The target, a DUF4247 domain-containing protein from Streptosporangiaceae, poses a problem of mixed chemistry. Its strands and loops set aromatic rings beside charged side chains, so a binder must cover greasy surface without burying a charge that has no partner. The binder here is a nanobody.

Target: MRRLAVCAALLTLVACGPSHEDLVLRSLPELERVARTIGPDASGKRTIAGIEFLDVYRFRDRVYFVTGEAVEGVDPFGYVWSPERPPAHEINGGAASTFEHLRGEWYSWSDFY

Starting nanobody: QVQLQESGGGLVQAGGSLRLSCAASGSVNSIQAAGWYRQAPGKQRELVAHSLTGRFANYADSVKGRFTISRDNAKNTVYLQMNSLKPEDTAVYYCNADIYSSSSGYYDYWGQGTQVTVSS

Structure prediction before any mutation:
């Protein structure tokens, strides 16, 4: 039988490490500093504040910090810095992106079909 | 002013392959996002494939594993490689691209479409 090490309120484990999201939230000032340097043609894997990102790139007024993907190169997800306005769901002009507000100008993000 | 022109459509037998091209011309600094849509007679237009900056892609479930979106930024051209074609893939395929131009900013453009017909 599999071990049941889960982080749930009713079956609370004695110790759970900080979530990846917790680490990102603690590092937003450093992530924002880097985000401001990302131009329209800059992209690539980066390590920022000890966090590895598969890609950091700009799309319009937003900067994406890719943390994962469902299959190599497909259905990416991660975080978005969107300083000008909340990011919009773009079904009409693109993928079905889902954004969820985290703090300030930061959102979690995923592209699924 | 930017124009998108699709090419590479045509008639192909089931199991065959086609490669669609979408060339962007005019005041193009960079392609920010690109996608392929298709519309069969009597059906709503549906997203087939989409890619931001060309590094990652998303696909409709019906085409995953068979179709691949790609681009050549030096040629301002977006591609759709379509393998293992089925009669159900018969449709007009439209290219869509979000293009940045230093003179006009970001705009979303559509091509006129190219017919793909897959015979059984």
């Amino acid at each position: 039988m599999r071990r049941l090490a889960v982080c749930a309120a009713l079956l609370t484990l004695v110790a759970c490490g900080p979530s990846h999201e917790d680490l990102v939230l603690r590092s937003l000032p450093e992530l924002e500093r880097v985000a401001r340097t990302i131009g329209p043609d800059a992209s690539g894997k980066r390590t920022i504040a000890g966090i590895e990102f598969l890609d950091v790139y700009r799309f319009r007024d937003r900067v994406y910090f890719v943390t994962g993907e469902a299959v190599e190169g497909v259905d990416p997800f991660g975080y978005v810095w969107s300083p000008e306005r909340p990011p919009a769901h773009e079904i009409n002009g693109g993928a079905a992106s889902t954004f969820e507000h985290l703090r300030g100008e930061w959102y979690s993000w995923s592209d699924f079909y | 002013q930017v124009q998108l022109q699709e090419s590479g459509g045509g008639l192909v037998q089931a199991g065959g392959s086609l490669r669609l091209s979408c060339a962007a011309s005019g005041s193009v600094n960079s392609i920010q996002a690109a996608g392929w849509y298709r519309q069969a007679p009597g059906k709503q237009r549906e997203l087939v494939a989409h890619s931001l900056t060309g590094r990652f892609a998303n696909y409709a479930d019906s085409v995953k594993g068979r179709f691949t979106i790609s681009r050549d930024n030096a040629k301002n051209t977006v591609y759709l490689q379509m393998n293992s074609l089925k009669p159900e893939d018969t449709a007009v395929y439209y290219c869509n691209a979000d293009i940045y131009s230093s003179s006009s900013g970001y705009y979303d453009y559509w091509g006129q479409g190219t017919q793909v017909t897959v015979s059984s």

Numbering runs sequentially along each chain, with no antibody scheme. Substituted positions always belong to the binder, and each mutant is compared with the parent sequence, the best design so far. Every structure and binding effect described here is computed, not measured.

## Mutant 1

The substitutions are A to R at position 33 in CDR1, which rests on target F59, and F to M at position 56 in CDR2, which lies against target L54, D55, V66, E69, G73 and P76. Would this mutant bind less well than the parent?

Prediction: Yes, less well, and with no reliable pose. Losing the broad ring contact may hurt, but the substitutions cannot be judged separately.

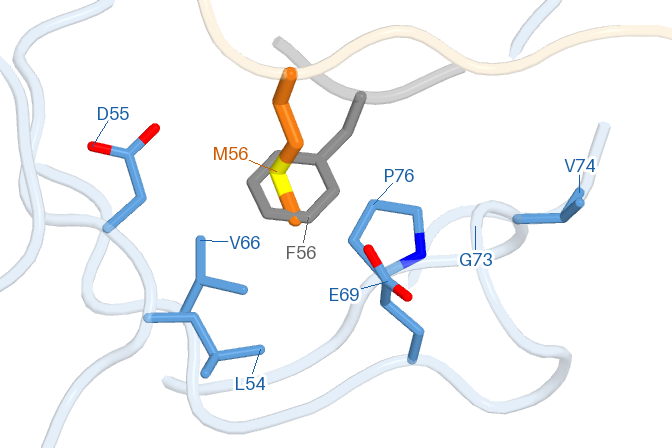
F to M at position 56 near target L54, D55 and V66, with the old side chain gray, the new one orange and target residues blue. Only one of the repeated predictions is pictured each time, with dashes for its possible hydrogen bonds; the text counts only contacts that most of the models share.

## Mutant 2

N to F at position 58 replaces a CDR2 amide that hydrogen-bonds to target D75 and the D111 backbone and touches Y113. Is binding diminished?

Prediction: Yes, diminished, and the pose is uncertain. Phenylalanine cannot make those hydrogen bonds, and this loop apparently fails to compensate.

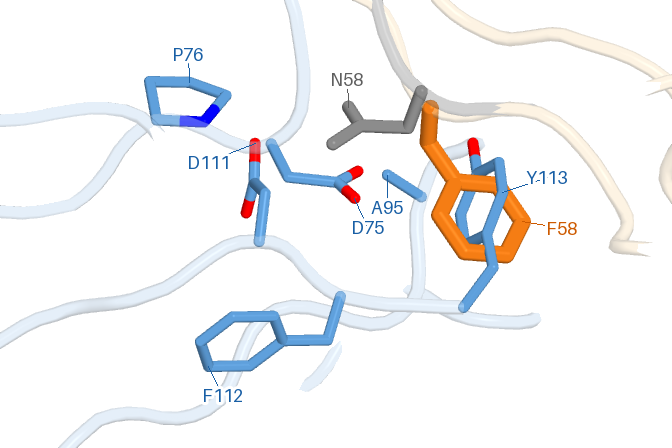
N to F at position 58, overlaid on the parent's pose, near target D75, D111 and Y113.

## Mutant 3

N to F at position 58 again removes the bonds to target D75 and D111, now alongside G to P at position 54, a CDR2 glycine with no steady contact. Is binding preserved?

Prediction: Preserved and improved, giving a new parent. The pose shifts: binder F58 meets target Y113 and binder Q32 bonds to the target's R60 backbone, while some other contacts lapse. Proline is the only difference from mutant 2. Since it merely grazes target S43, it may act by stiffening the loop.

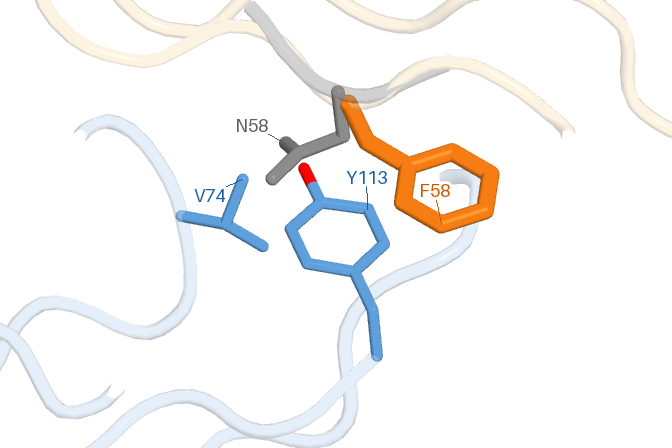
N to F at position 58, with the old binder overlaid on the new pose, near target V74 and Y113.

## Mutant 4

F to L at position 56 removes the ring from the target patch around D55, V66 and P76. Y to P at position 106 removes a CDR3 side chain that leans on target R60 and bonds to its backbone. Does this mutant bind more tightly?

Prediction: No; binding is far weaker, with no dependable pose. Giving up two aromatic contacts probably costs too much, and proline may also distort CDR3.

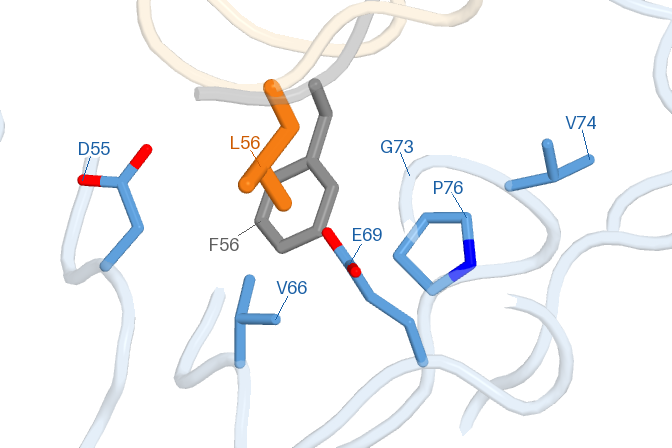
F to L at position 56 near target D55, V66 and P76.

## Mutant 5

L to P at position 52 alters a CDR2 residue that brushes target Y57, F59, D111 and Y113. F to Y at position 56 adds a hydroxyl to the ring beside target V66 and E69. How is binding affected?

Prediction: Very negatively, and the binder cannot be placed with confidence. Proline may bend the loop unfavorably, or the hydroxyl may lack room.

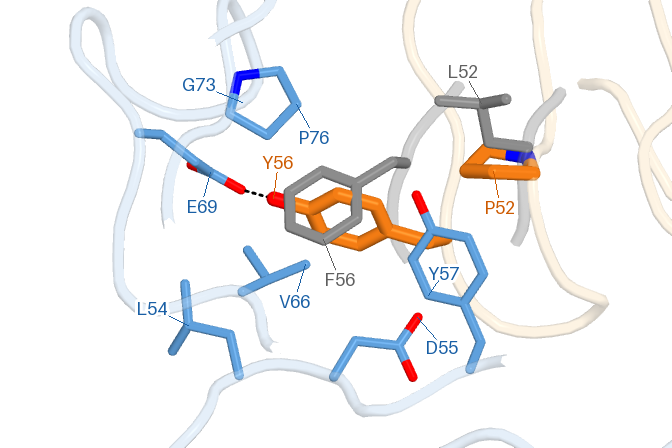
F to Y at position 56 and L to P at position 52 near target D55, Y57 and V66.

## Mutant 6

A to R at position 33 is made alone, where alanine now only skims target F59. Would this mutant bind less well?

Prediction: No, it would bind better, and it becomes the parent. Arginine lies against target F59 and N92, hydrogen-bonds to Y64 and forms a salt bridge with E90. Its long stem and charged tip seem to suit an aromatic surface with polar edges.

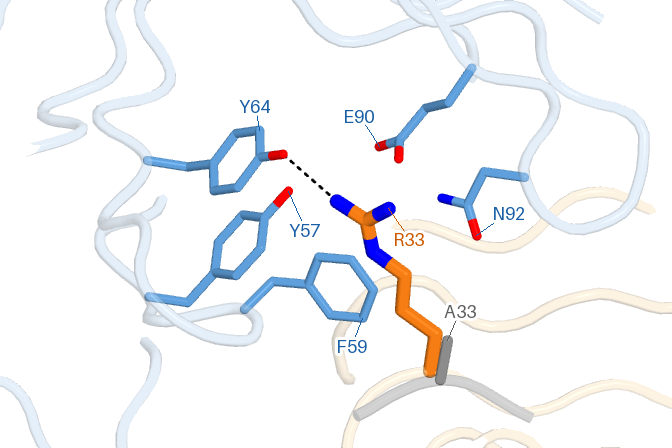
A to R at position 33 near target F59, Y64, E90 and N92.

## Mutant 7

R to K at position 33 keeps the charge facing target F59, Y64, E90 and N92. Y to I at position 106 removes the tyrosine touching target R60. Is binding diminished?

Prediction: Yes, greatly, and no clear pose emerges. Lysine lacks arginine's flat, multiply bonding tip and isoleucine lacks a hydroxyl; either loss could be responsible.

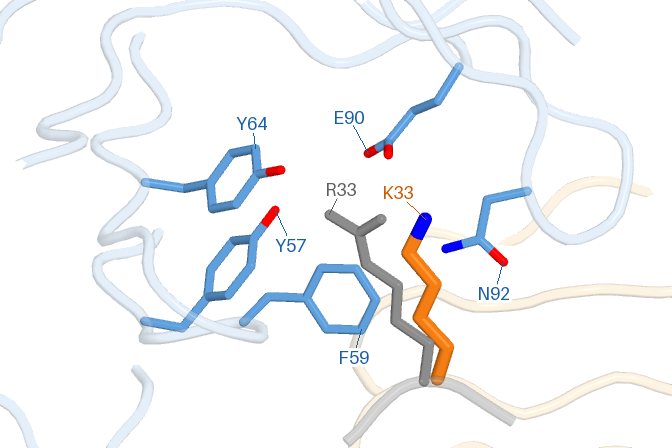
R to K at position 33 near target F59, Y64 and E90.

## Mutant 8

H to Q at position 50 replaces a CDR2 ring that touches target G93 and hydrogen-bonds to Y113. F to V at position 56 shrinks the residue spanning target L54, V66 and P76. Is binding preserved?

Prediction: No, it is sharply reduced, with no trustworthy pose. Valine is probably too short for that patch, and glutamine may not reproduce histidine's fit.

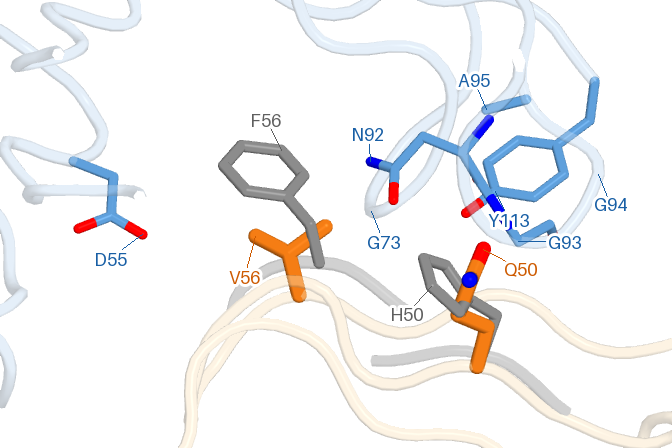
F to V at position 56 and H to Q at position 50, overlaid on the parent's pose, near target D55, G93 and Y113.

## Mutant 9

T to S at position 53 removes a methyl from a CDR2 residue that hydrogen-bonds to target D55 and nestles against D55 and Y57. Does this mutant bind more tightly?

Prediction: No; binding is much weaker. Serine keeps the hydrogen bond and the Y57 contact, but binder residues 53 and 56 no longer pack against target D55, and binder Q32 loses its bond to target R60. The methyl may steady this version of the loop.

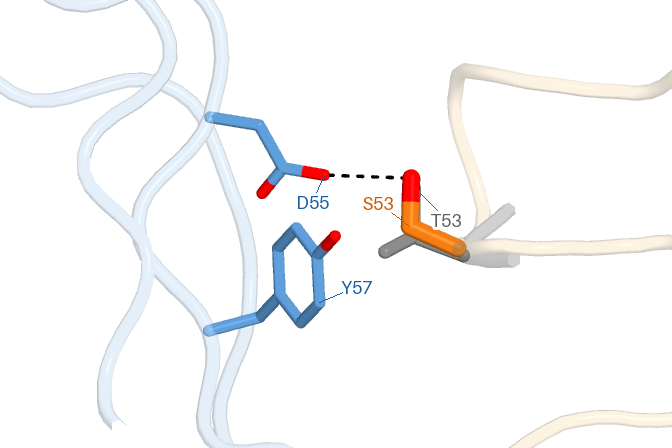
T to S at position 53 near target D55 and Y57.

## Mutant 10

This mutant combines L to Y at position 52, which touches target P76; T to S at position 53, bonded to target D55; F to M at position 56, on the target's L54 and V66 patch; and S to G at position 102, a CDR3 site without steady contact. How is binding affected?

Prediction: Positively, and all four carry forward. Binder Y52 reaches target Y57 as well as P76, S53 keeps its bond, M56 covers only target L54 and D55, and G102 stays clear. Binder R33 trades its bond to target Y64 for one to Y57. Serine was costly alone, so its new neighbors probably compensate, though none can take sole credit.

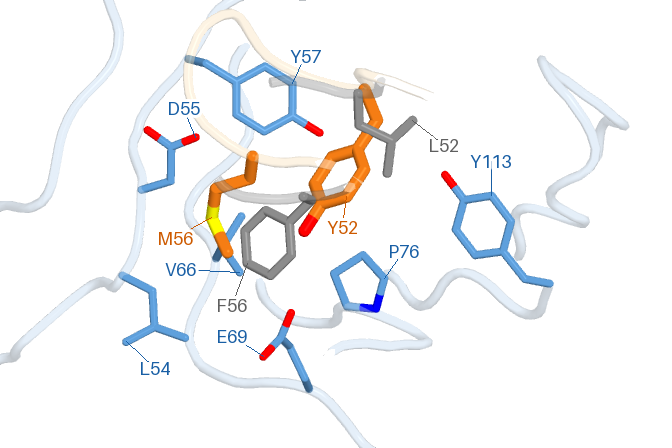
F to M at position 56 and L to Y at position 52 near target L54, D55, Y57 and P76.

## Mutant 11

F to R at position 58 puts a charge where a ring meets target V74 and Y113. D to G at position 98 deletes a CDR3 side chain that touches target F59 and pairs with R60. Would this mutant bind less well?

Prediction: Yes, far less well, and its placement is unresolved. Sacrificing both nonpolar packing and a salt bridge is a plausible cause.

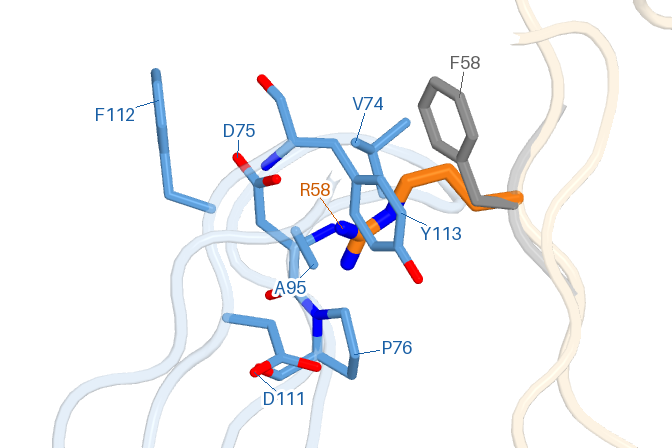
F to R at position 58, overlaid on the parent's pose, near target V74 and Y113.

## Mutant 12

R to I at position 33 replaces the residue that covers target F59 and bonds to Y57 and N92. P to L at position 54 replaces the proline against target D41 and S43. Is binding diminished?

Prediction: Yes, severely, with no settled pose. Isoleucine cannot supply those bonds, and leucine may loosen CDR2.

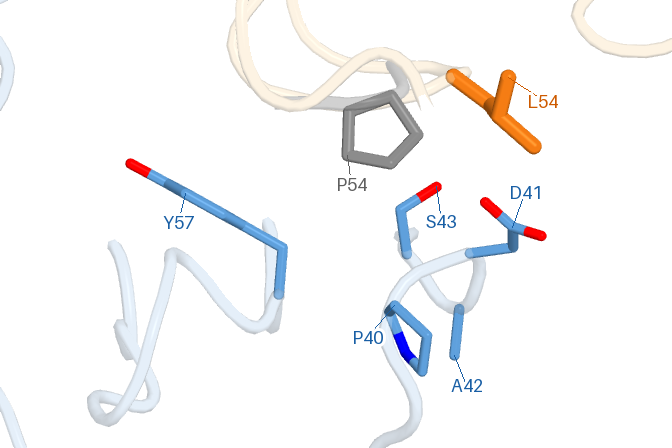
P to L at position 54 near target D41 and S43.

## Mutant 13

The substitutions are R to K at position 33, bonded to target Y57 and N92; R to I at position 55, bonded to target S43 and L54; M to Y at position 56, against target L54 and D55; and F to S at position 58, against target V74 and Y113. Is binding preserved?

Prediction: No, it is greatly reduced, and the pose is doubtful. With so many contacts disturbed, no single cause stands out.

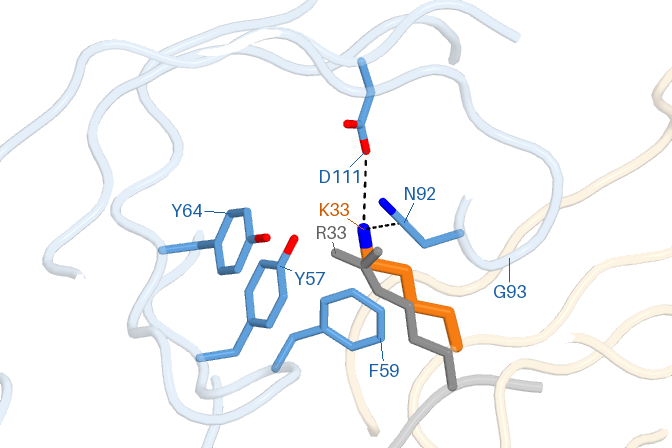
R to K at position 33 near target Y57, F59 and N92.

## Mutant 14

S to L at position 53 replaces the hydroxyl that bonds to target D55 beside Y57. Does this mutant bind more tightly?

Prediction: No; binding is far weaker, with no convincing pose. Leucine probably crowds the site and leaves the aspartate without a partner that serine and threonine both provide.

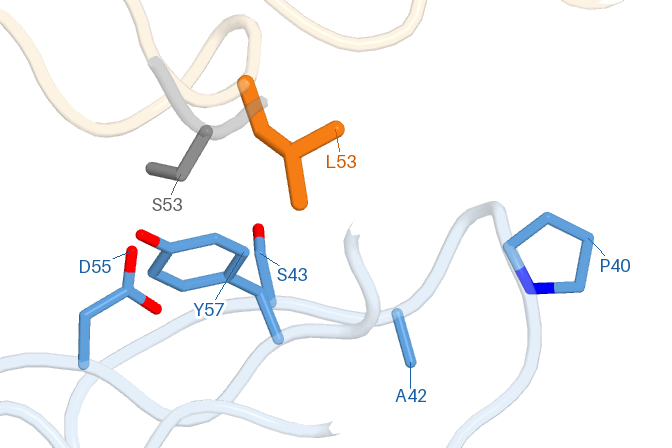
S to L at position 53 near target D55 and Y57.

## Mutant 15

S to A at position 30 alters a CDR1 residue that just reaches target P40. D to N at position 108 neutralizes a CDR3 residue with no steady contact. How is binding affected?

Prediction: Positively, making this the parent. Binder A30 settles against target P40 and D41, and binder Q32 regains a bond to the P40 backbone, although binder N73 lets go of target D41. A methyl may suit the proline ring better than a hydroxyl. Binder N108 stays out of contact, so its share is unclear.

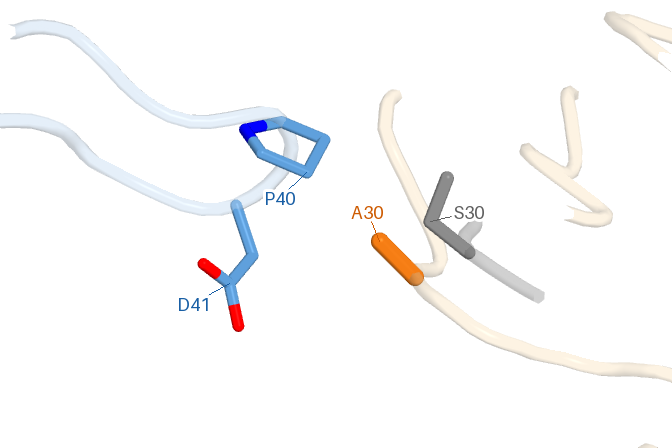
S to A at position 30 near target P40 and D41.

## Mutant 16

R to S at position 33 and D to A at position 98 shorten two residues that both touch target F59 and bond to N92. The arginine also bonds to target Y57, and the aspartate pairs with R60. Would this mutant bind less well?

Prediction: Yes, much less well, without a credible pose. The polar network around target F59 is presumably dismantled.

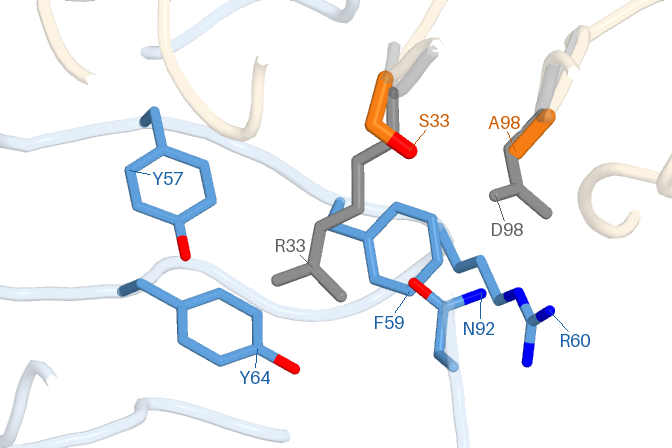
R to S at position 33 and D to A at position 98, overlaid on the parent's pose, near target F59, R60 and N92.

## Mutant 17

R to A at position 33, which bonds to target Y57 and N92, and M to F at position 56, which touches target L54 and D55, both restore starting residues. Is binding diminished?

Prediction: Yes, greatly. Binder F56 reaches target V66, E69 and G73 again, but A33 keeps only the contact with target F59, and binder P54 and R55 no longer pack against target S43. Wider ring contact apparently cannot repay these losses.

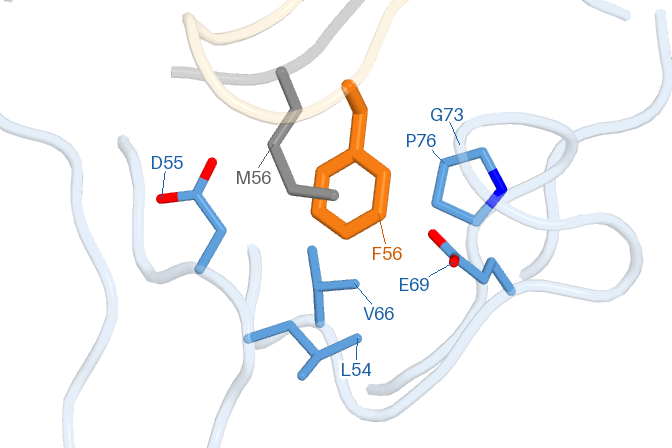
M to F at position 56 near target L54, D55, V66 and E69.

## Mutant 18

H to F at position 50 changes the ring that touches target G93 and bonds to Y113. S to G at position 53 removes the hydroxyl bonded to target D55. Is binding preserved?

Prediction: No, it is heavily reduced, and no firm pose is found. Neither new side chain can hydrogen-bond, which may explain the drop.

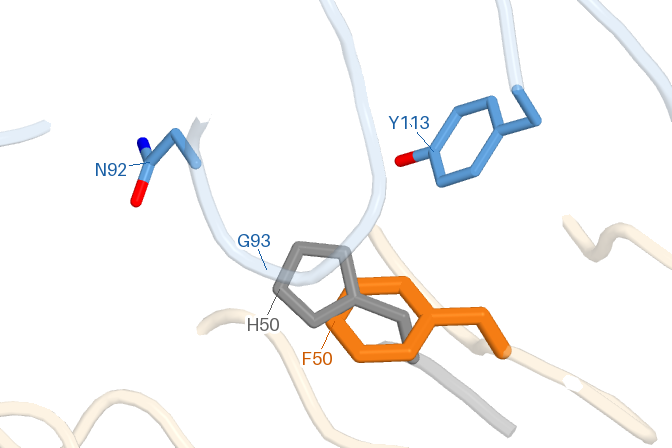
H to F at position 50 near target N92, G93 and Y113.

## What the target wants

The best design is mutant 15, which has a confidently modelled interface and is predicted to bind far better than the start.

Final nanobody: QVQLQESGGGLVQAGGSLRLSCAASGSVNAIQRAGWYRQAPGKQRELVAHSYSPRMAFYADSVKGRFTISRDNAKNTVYLQMNSLKPEDTAVYYCNADIYSGSSGYYNYWGQGTQVTVSS

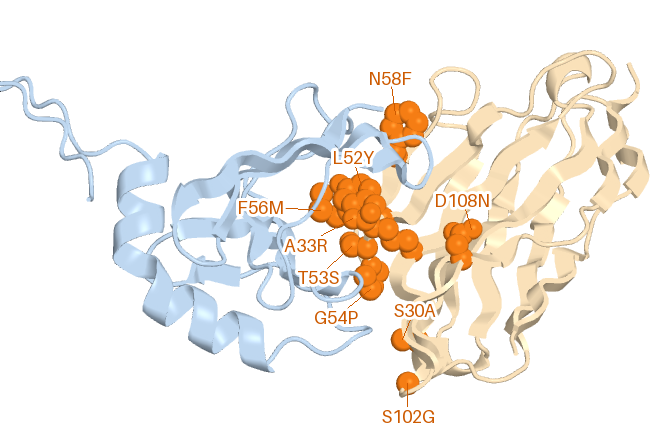
The final complex, with the target pale blue, the binder pale orange and side chains that differ from the start as orange spheres.

The predictions favor surrounding target F59 with binder residues that both pack and hydrogen-bond: arginine at 33 reaching target Y57 and N92, aspartate at 98 pairing with target R60, and Q32 and Y106 holding the target backbone. Nearby, alanine at 30 fits against target P40.

In CDR2 they favor histidine at 50 and phenylalanine at 58 against target Y113, the latter supported by proline at 54. Tyrosine at 52 covers target Y57 and P76, while a small hydroxyl residue at 53 and arginine at 55 engage target D55. Position 56 takes a sizeable nonpolar side chain against target L54. The choices of serine or threonine at 53, and methionine or phenylalanine at 56, appear to depend on the surrounding residues.

The predictions disfavor a bulky nonpolar residue at 53. They also disfavor mutants that replace R33, H50, D98 or Y106, or put leucine, valine or tyrosine at 56, although those substitutions appear only in combinations and their individual costs remain unknown.